# Fitting a nanobody to aminodeoxychorismate synthase

The surface this nanobody covers is a patchwork of helices, strands and loops on the glutamine amidotransferase domain of aminodeoxychorismate synthase from Streptomyces griseus. Every structure and binding effect described here is a computational prediction, not a measurement.

Target sequence: RTLLVDNYDSFTYNLFHYLSRANGREPEVIRNDDPAWRPGLLDAFDNVVLSPGPGTPHRPADFGLCARIAEEGRLPVLGVCLGHQGMALAHGARVGRAPEPRHGRTSAVRHDGTGLFEGLPQPLEVVRYHSLAVTELPPELEATAWSEDGVLMALRHRTLPLWGVQFHPESIGTQDGHRLLANFRDLTERHGRT

Starting nanobody: EVQLVESGGGLVRAGGSLRLSCAASLRSSDLYINWMGWFRQDPGKEREFVAAITALGNRKSYPDSVKGRFTISKDNARNAVYLQMNNLKPEDTAVYYCAVEVFDDDDEDYYEYWGQGTQVTVSS

Co-folded model of the target and the binder:
């Protein structure tokens, strides 16, 4: 029971397919500017995924209602690329220019082996499509993965059920992207227990 | 590229209240506010952080010296921020400066801009 909030990503279908496979059921999709949105919508879901998208999380129209969802932390949330960046911004991080823009290239990522990364290879080969990156974290966010060129590649909130990845688990070139999404499902199930 | 207009300062007795306002004029469509806030400074002292609020989301920050007495709020449509100052004390006397941090999408970097300041005087 995943809500996928689409930031007008050209490849949202790939993420949709990966989530369908991980959960054994299709996510429900809304756009980040859905006029029927209300806070009560989340009551029907177990978790939320914030999609990649064009533009910058600094521009309100590019991130839309994702900002409210990411700030509130009512349900487990996974932010992907733009979703990760906007989640970080909503909690007081900085997002700025990456040392080198990457468009469709792979990188080795060192990670903490926990949460989203439980049971995944170390290092993990991922696909990157970004020119911006999270550059400064507030105290409530924690980095959980890094690229060799020092880019923060994943984060989590220390107390809210929020996770973000800068890379694209839905890309065929990302090693074990399906397992990462299955780990998010498992984290969702653990969050639902008292 | 950013101009700040502050208002709302003045003279008030201890225990009183004031509301400061600040509006930012962005000269380019490539500028996006990251946060707005307030700082204060007595002559001969370093500038002190008072309050800030993020443009994306609604995260507010205060030092212990004003927490519970001061409340920051915003109007994103007007690029404006407000500081409600209650239970004012003589030690709150200072020039209060509005500040804004913007992200410039053209060079993907951050810039800070400051207002001219507004005097707040709290008499015993």
């Amino acid at each position: 029971r995943t809500l996928l909030v689409d930031n007008y990503d050209s490849f949202t279908y790939n993420l949709f397919h990966y989530l369908s496979r991980a959960n054994g059921r299709e996510p429900e999709v809304i756009r980040n500017d859905d006029p029927a949105w209300r806070p009560g919508l989340l009551d029907a879901f177990d978790n939320v995924v914030l999609s990649p998208g064009p533009g910058t999380p600094h521009r309100p129209a590019d991130f839309g209602l994702c900002a409210r969802i990411a700030e509130e932390g009512r349900l487990p949330v996974l932010g992907v690329c733009l979703g990760h960046q906007g989640m970080a911004l909503a909690h007081g991080a900085r997002v700025g220019r990456a040392p080198e823009p990457r468009h469709g290239r792979t990188s080795a990522v060192r990670h903490d082996g926990t949460g989203l990364f439980e049971g995944l290879p170390q290092p993990l080969e991922v696909v990157r499509y970004h020119s911006l990156a999270v550059t400064e974290l507030p105290p409530e966010l924690e980095a959980t993965a890094w690229s060799e060129d020092g880019v923060l590649m994943a984060l989590r909130h220390r107390t809210l059920p929020l996770w973000g990845v800068q890379f694209h688990p839905e890309s065929i070139g990302t090693q074990d992207g399906h397992r990462l999404l299955a780990n998010f499902r498992d984290l969702t199930e653990r969050h639902g227990r008292t | 590229e950013v101009q700040l207009v502050e208002s709302g300062g003045g003279l008030v007795r201890a225990g009183g209240s004031l509301r400061l306002s600040c509006a930012a004029s962005l000269r380019s469509s490539d500028l996006y506010i990251n946060w707005m806030g307030w700082f204060r400074q007595d002559p001969g002292k370093e500038r002190e952080f008072v309050a800030a609020i993020t443009a994306l989301g609604n995260r507010k920050s205060y030092p212990d010296s004003v927490k519970g007495r001061f409340t920051i709020s915003k109007d994103n449509a007007r690029n404006a921020v407000y500081l409600q100052m209650n239970n004012l004390k003589p030690e709150d006397t200072a020039v209060y400066y509005c500040a804004v941090e913007v992200f410039d999408d053209d060079d993907e970097d951050y810039y800070e801009y400051w207002g001219q300041g507004t005097q707040v005087t709290v008499s015993s």

Residues are numbered sequentially along each chain, without an antibody numbering scheme. At the start, the binder's CDR2 loop covers the target helices around A67 and L89, CDR1 meets the target loop at H58, and CDR3 reaches the target strand from R94 to R97. All changes are in the binder, and each trial builds on the best design so far.

## CDR2 and the target helices

What is the net effect on binding of L56E with G57P?

Result: A large predicted loss. Binder L56 nestles among target F63, A67, G86, L89 and A90, while G57 grazes E71 and A90. The variant cannot be placed reliably. A charge in that hydrophobic patch or a proline constraining the loop could be responsible.

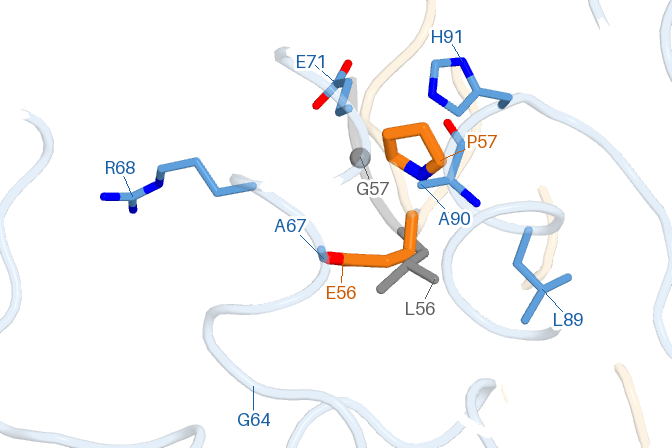
L56E and G57P laid onto the earlier design's pose, with old side chains gray, new ones orange, and target residues including E71, L89 and A90 blue. In every panel, a dashed line is a polar contact in that particular model; the description keeps to bonds found in a majority of the models.

How does G57S affect target engagement?

Result: Engagement is predicted to be stronger. Serine rests against target E71 and A90 and hydrogen bonds to the A90 backbone, apparently filling a gap left by glycine. Binder E108 loses its salt bridge to target R97, but the change is kept.

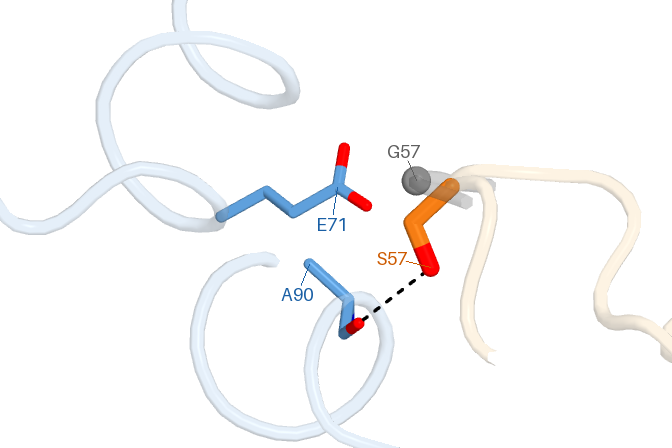
G57S beside target E71 and A90.

What do R59Y and Y110F do to the strength of the complex?

Result: They strengthen the modelled complex. Binder Y59 trades arginine's salt bridge with target E140 for a hydrogen bond, loses a bond to the H91 backbone, and lies across H91, G92 and E140. Binder F110 stays against target R94 and V95 without tyrosine's hydrogen bonds, and binder F103 gains contact with target T56. Both changes carry forward, their separate effects unknown.

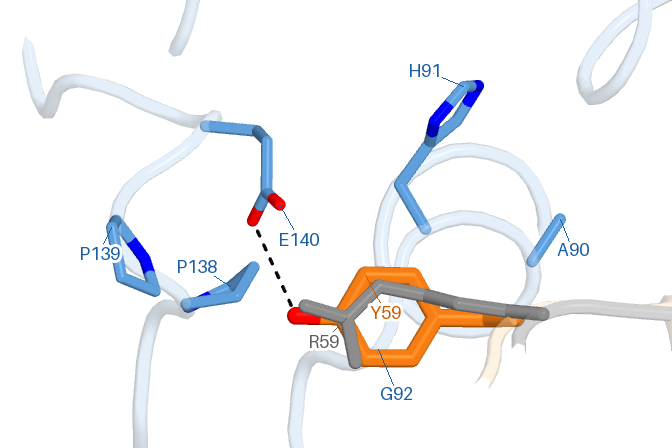
Binder R59Y near target H91, G92 and E140.

What is the net effect of N58S with Y59K?

Result: A large loss in predicted binding. Binder S58 loses the backbone hydrogen bond that N58 makes to target E71. K59 forms a salt bridge with target E140 but gives up the ring's contact with G92. Charge pairing apparently cannot cover these losses.

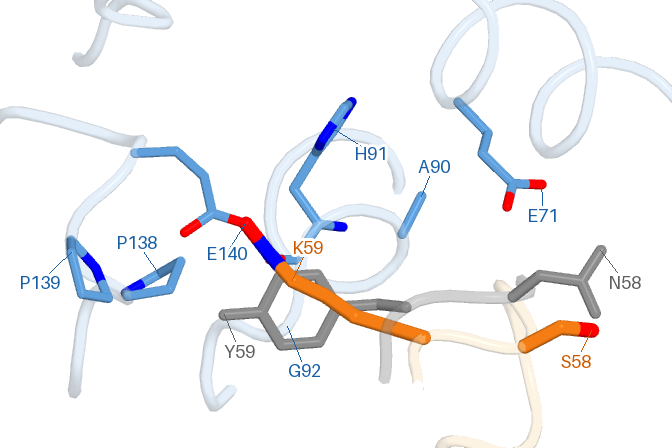
N58S and Y59K near target E71, H91 and E140.

What follows for engagement from S57L and F103S?

Result: Much weaker expected engagement, with no dependable placement. Leucine lacks the hydroxyl that binder S57 offers target A90, and S103 lacks the ring that meets target T56 and H58. Either could matter.

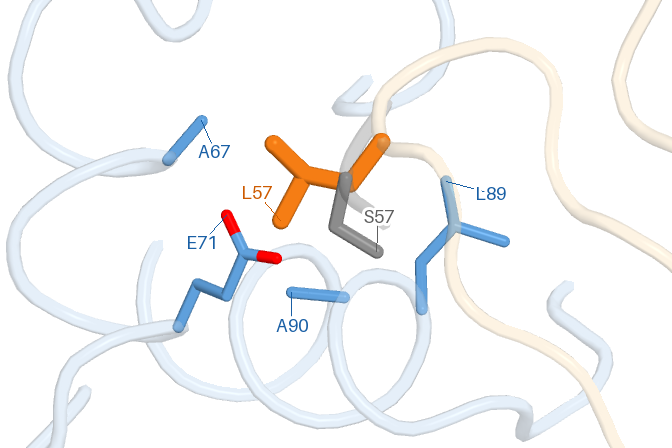
S57L near target E71, L89 and A90.

What does S57K alone do to the strength of the complex?

Result: It is predicted to weaken it greatly, and the binding geometry becomes uncertain. The space between target E71 and A90 seems to suit small serine better than long lysine, despite the nearby negative charge.

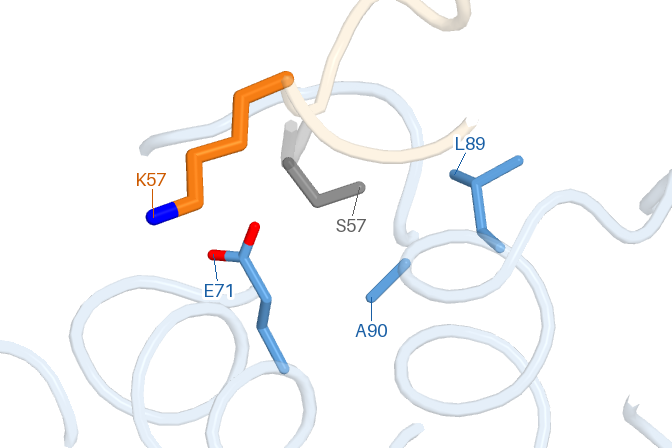
S57K beside target E71, L89 and A90.

## Across CDR2 and CDR3

What is the net effect of combining L56I, N58T, F103W and D105Q?

Result: A net gain in predicted binding. Binder T58 keeps the backbone hydrogen bond to target E71 and adds another bond to it. W103 leaves target T56 and spans H58, G96 and L132. Meanwhile, I56 narrows its contact to target L89, Q105 drops the salt bridge to target R59, and binder E108 leaves target S131 and L132. All four changes carry forward, and none can take sole credit.

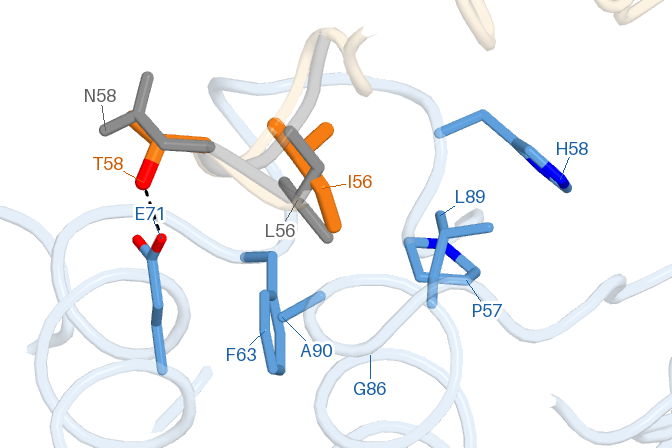
L56I and N58T near target E71, L89 and A90.

How do E101W and W103A affect engagement?

Result: Computed engagement is far weaker, with no trustworthy arrangement of the partners. The changes remove both the binder's acidic partner for target R94 and its ring against target H58, G96 and L132.

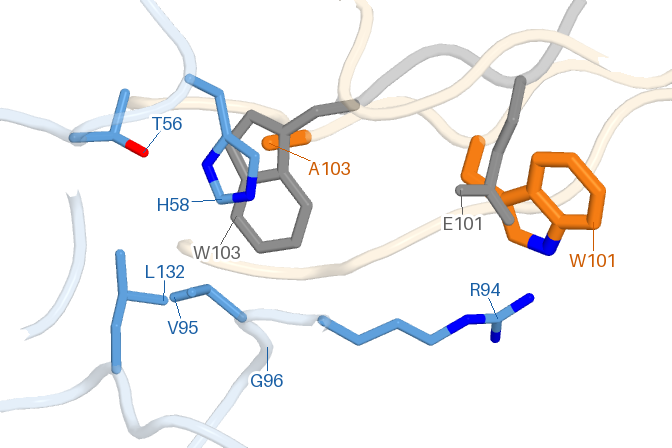
E101W and W103A near target H58, R94 and L132.

What do T54V, I56V, Y59W and D107G do to the complex?

Result: They weaken it sharply in the prediction. Binder residue 54 still only brushes the target, V56 adds contact with target A90, W59 adds a hydrogen bond to the target H91 backbone, and G107 keeps its backbone bond to target R97. The contacts do not explain this loss.

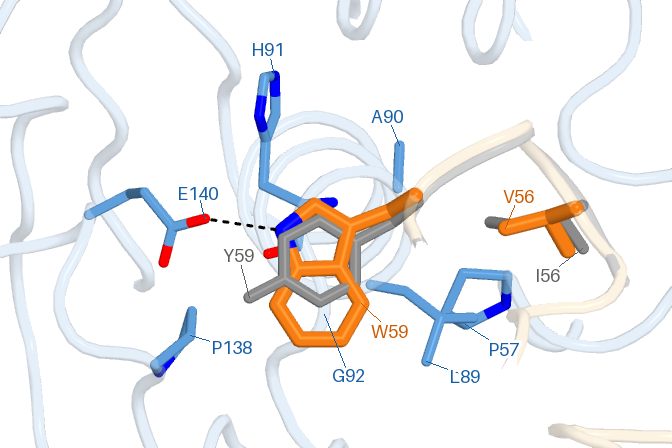
Y59W and I56V near target L89, H91 and E140.

## The target's H58 loop and neighbouring strands

What is the net effect of Y32G with E108R?

Result: A large predicted loss. Binder Y32 leans on target H58 and R59 and hydrogen bonds to the latter, whereas glycine hardly reaches them. Binder R108 gains a bond to the target S131 backbone but puts positive charge beside target R97. Lost packing and repulsion are both plausible causes.

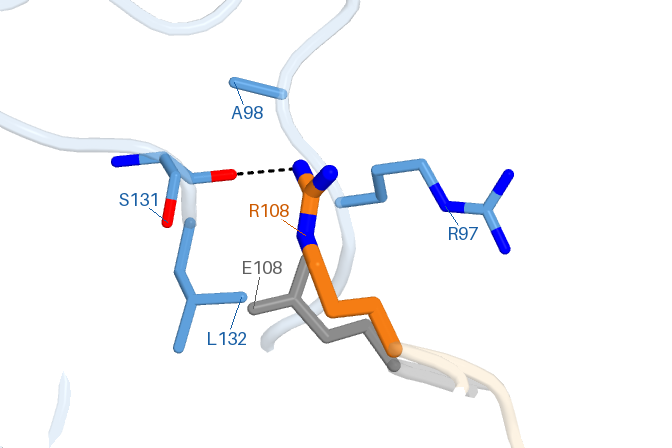
E108R near target R97, S131 and L132.

What happens to engagement with Y32Q and T54Q?

Result: It is expected to be much weaker. Binder Q32 still touches target H58 and R59 but loses the hydrogen bond. Q54 reaches further than threonine, bonding to the target L89 backbone and meeting G92. The missing tyrosine may outweigh these additions.

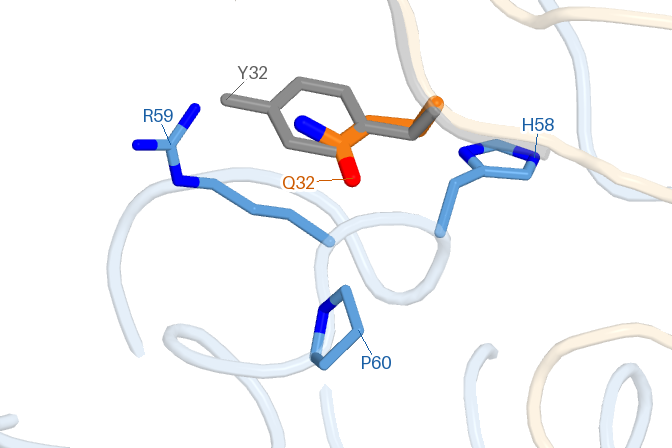
Y32Q beside target H58, R59 and P60.

What do W103F and E112K do to the strength of the complex?

Result: They strengthen the predicted complex. Binder F103 fits against target T56, H58 and L132. Binder E108 shifts from target R97 back to S131 and L132, and F110 picks up target G96, suggesting that the smaller ring leaves its neighbours room. Residue 112 has no consistent target contact before or after, so its role is unclear. Both changes are kept.

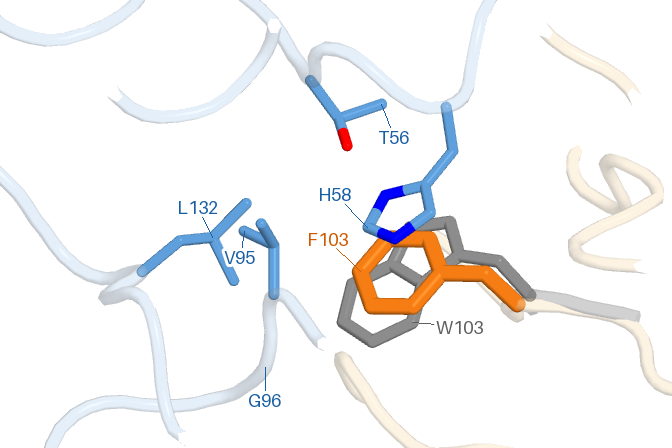
W103F among target T56, H58 and L132.

What is the net effect of N34T with F103E?

Result: A large computed loss in binding, with the binder's position unresolved. Binder N34 only skims target H58 and L89, so the likelier cause is swapping a ring for a charge against target T56, H58 and L132.

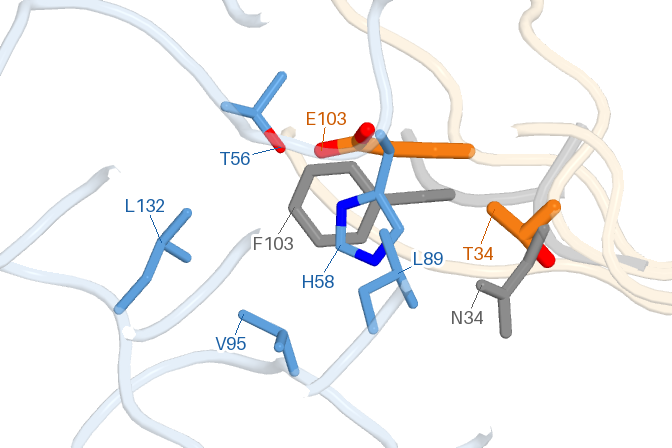
F103E and N34T near target T56, H58, L89 and L132.

How do Y32W and F103M affect engagement?

Result: Predicted engagement is far weaker. Binder W32 reaches target P60 but loses the hydrogen bond to target R59, and M103 loses target L132. Binder N34 and F110 gain contact with target H58, while F110 leaves R94. Hydrophobic bulk alone seems insufficient here.

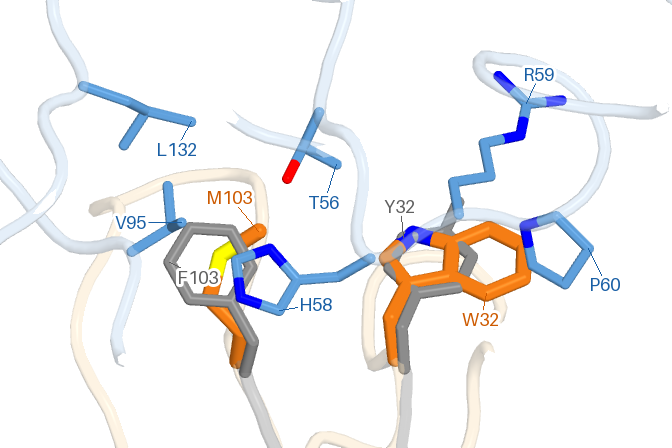
Y32W and F103M near target H58, R59, P60 and L132.

## From the helices to the strands

What do I56L, Y59R, Q105E and F110Y do to the complex?

Result: They greatly weaken the modelled complex. Binder L56 regains broader helix contact, R59 and E105 form salt bridges with target E140 and R59 respectively, and Y110 recovers its hydrogen bonds. However, binder F103 loses target T56 and L132, and D109 loses a salt bridge to target R97. Those losses, with the missing Y59 ring, may outweigh the gains.

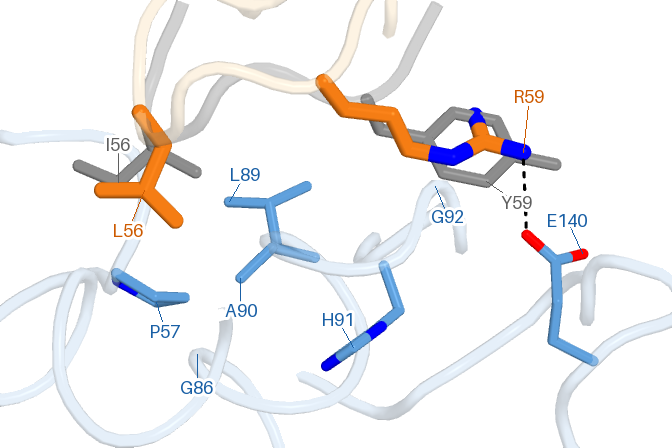
Y59R and I56L near target L89, A90, H91 and E140.

## What this target wants

The best design overall carries L56I, G57S, N58T, R59Y, D105Q, Y110F and E112K. It is predicted to bind far better than the start, with a confidently modelled interface.

Its sequence: EVQLVESGGGLVRAGGSLRLSCAASLRSSDLYINWMGWFRQDPGKEREFVAAITAISTYKSYPDSVKGRFTISKDNARNAVYLQMNNLKPEDTAVYYCAVEVFDQDDEDFYKYWGQGTQVTVSS

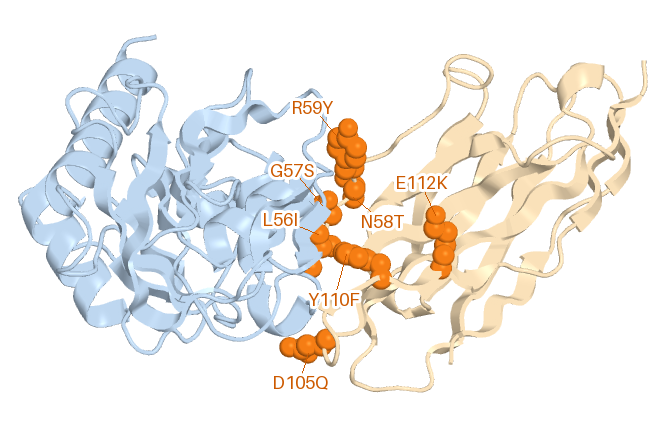
The whole final complex, with the target pale blue, the binder pale orange and side chains that differ from the start as orange spheres.

In the binder's CDR2, the predictions favor a hydrophobic residue at 56 against target L89, serine at 57 bonding to A90, threonine at 58 bonding to E71, and tyrosine at 59 over H91, G92 and E140. Only position 57 is tested alone, so the other preferences are less certain.

Around target H58, they favor moderately sized binder rings: tyrosine at 32, which also bonds to target R59, and phenylalanine at 103. Along the target strand, they favor binder F110 for packing and the acidic E101 and D109 opposite target R94 and R97.

They argue against long side chains at binder position 57, negative charge at 56 or 103, positive charge at 108, and removing the rings at 32, 59 or 103. They also caution against chasing extra salt bridges or hydrogen bonds at the expense of existing packing.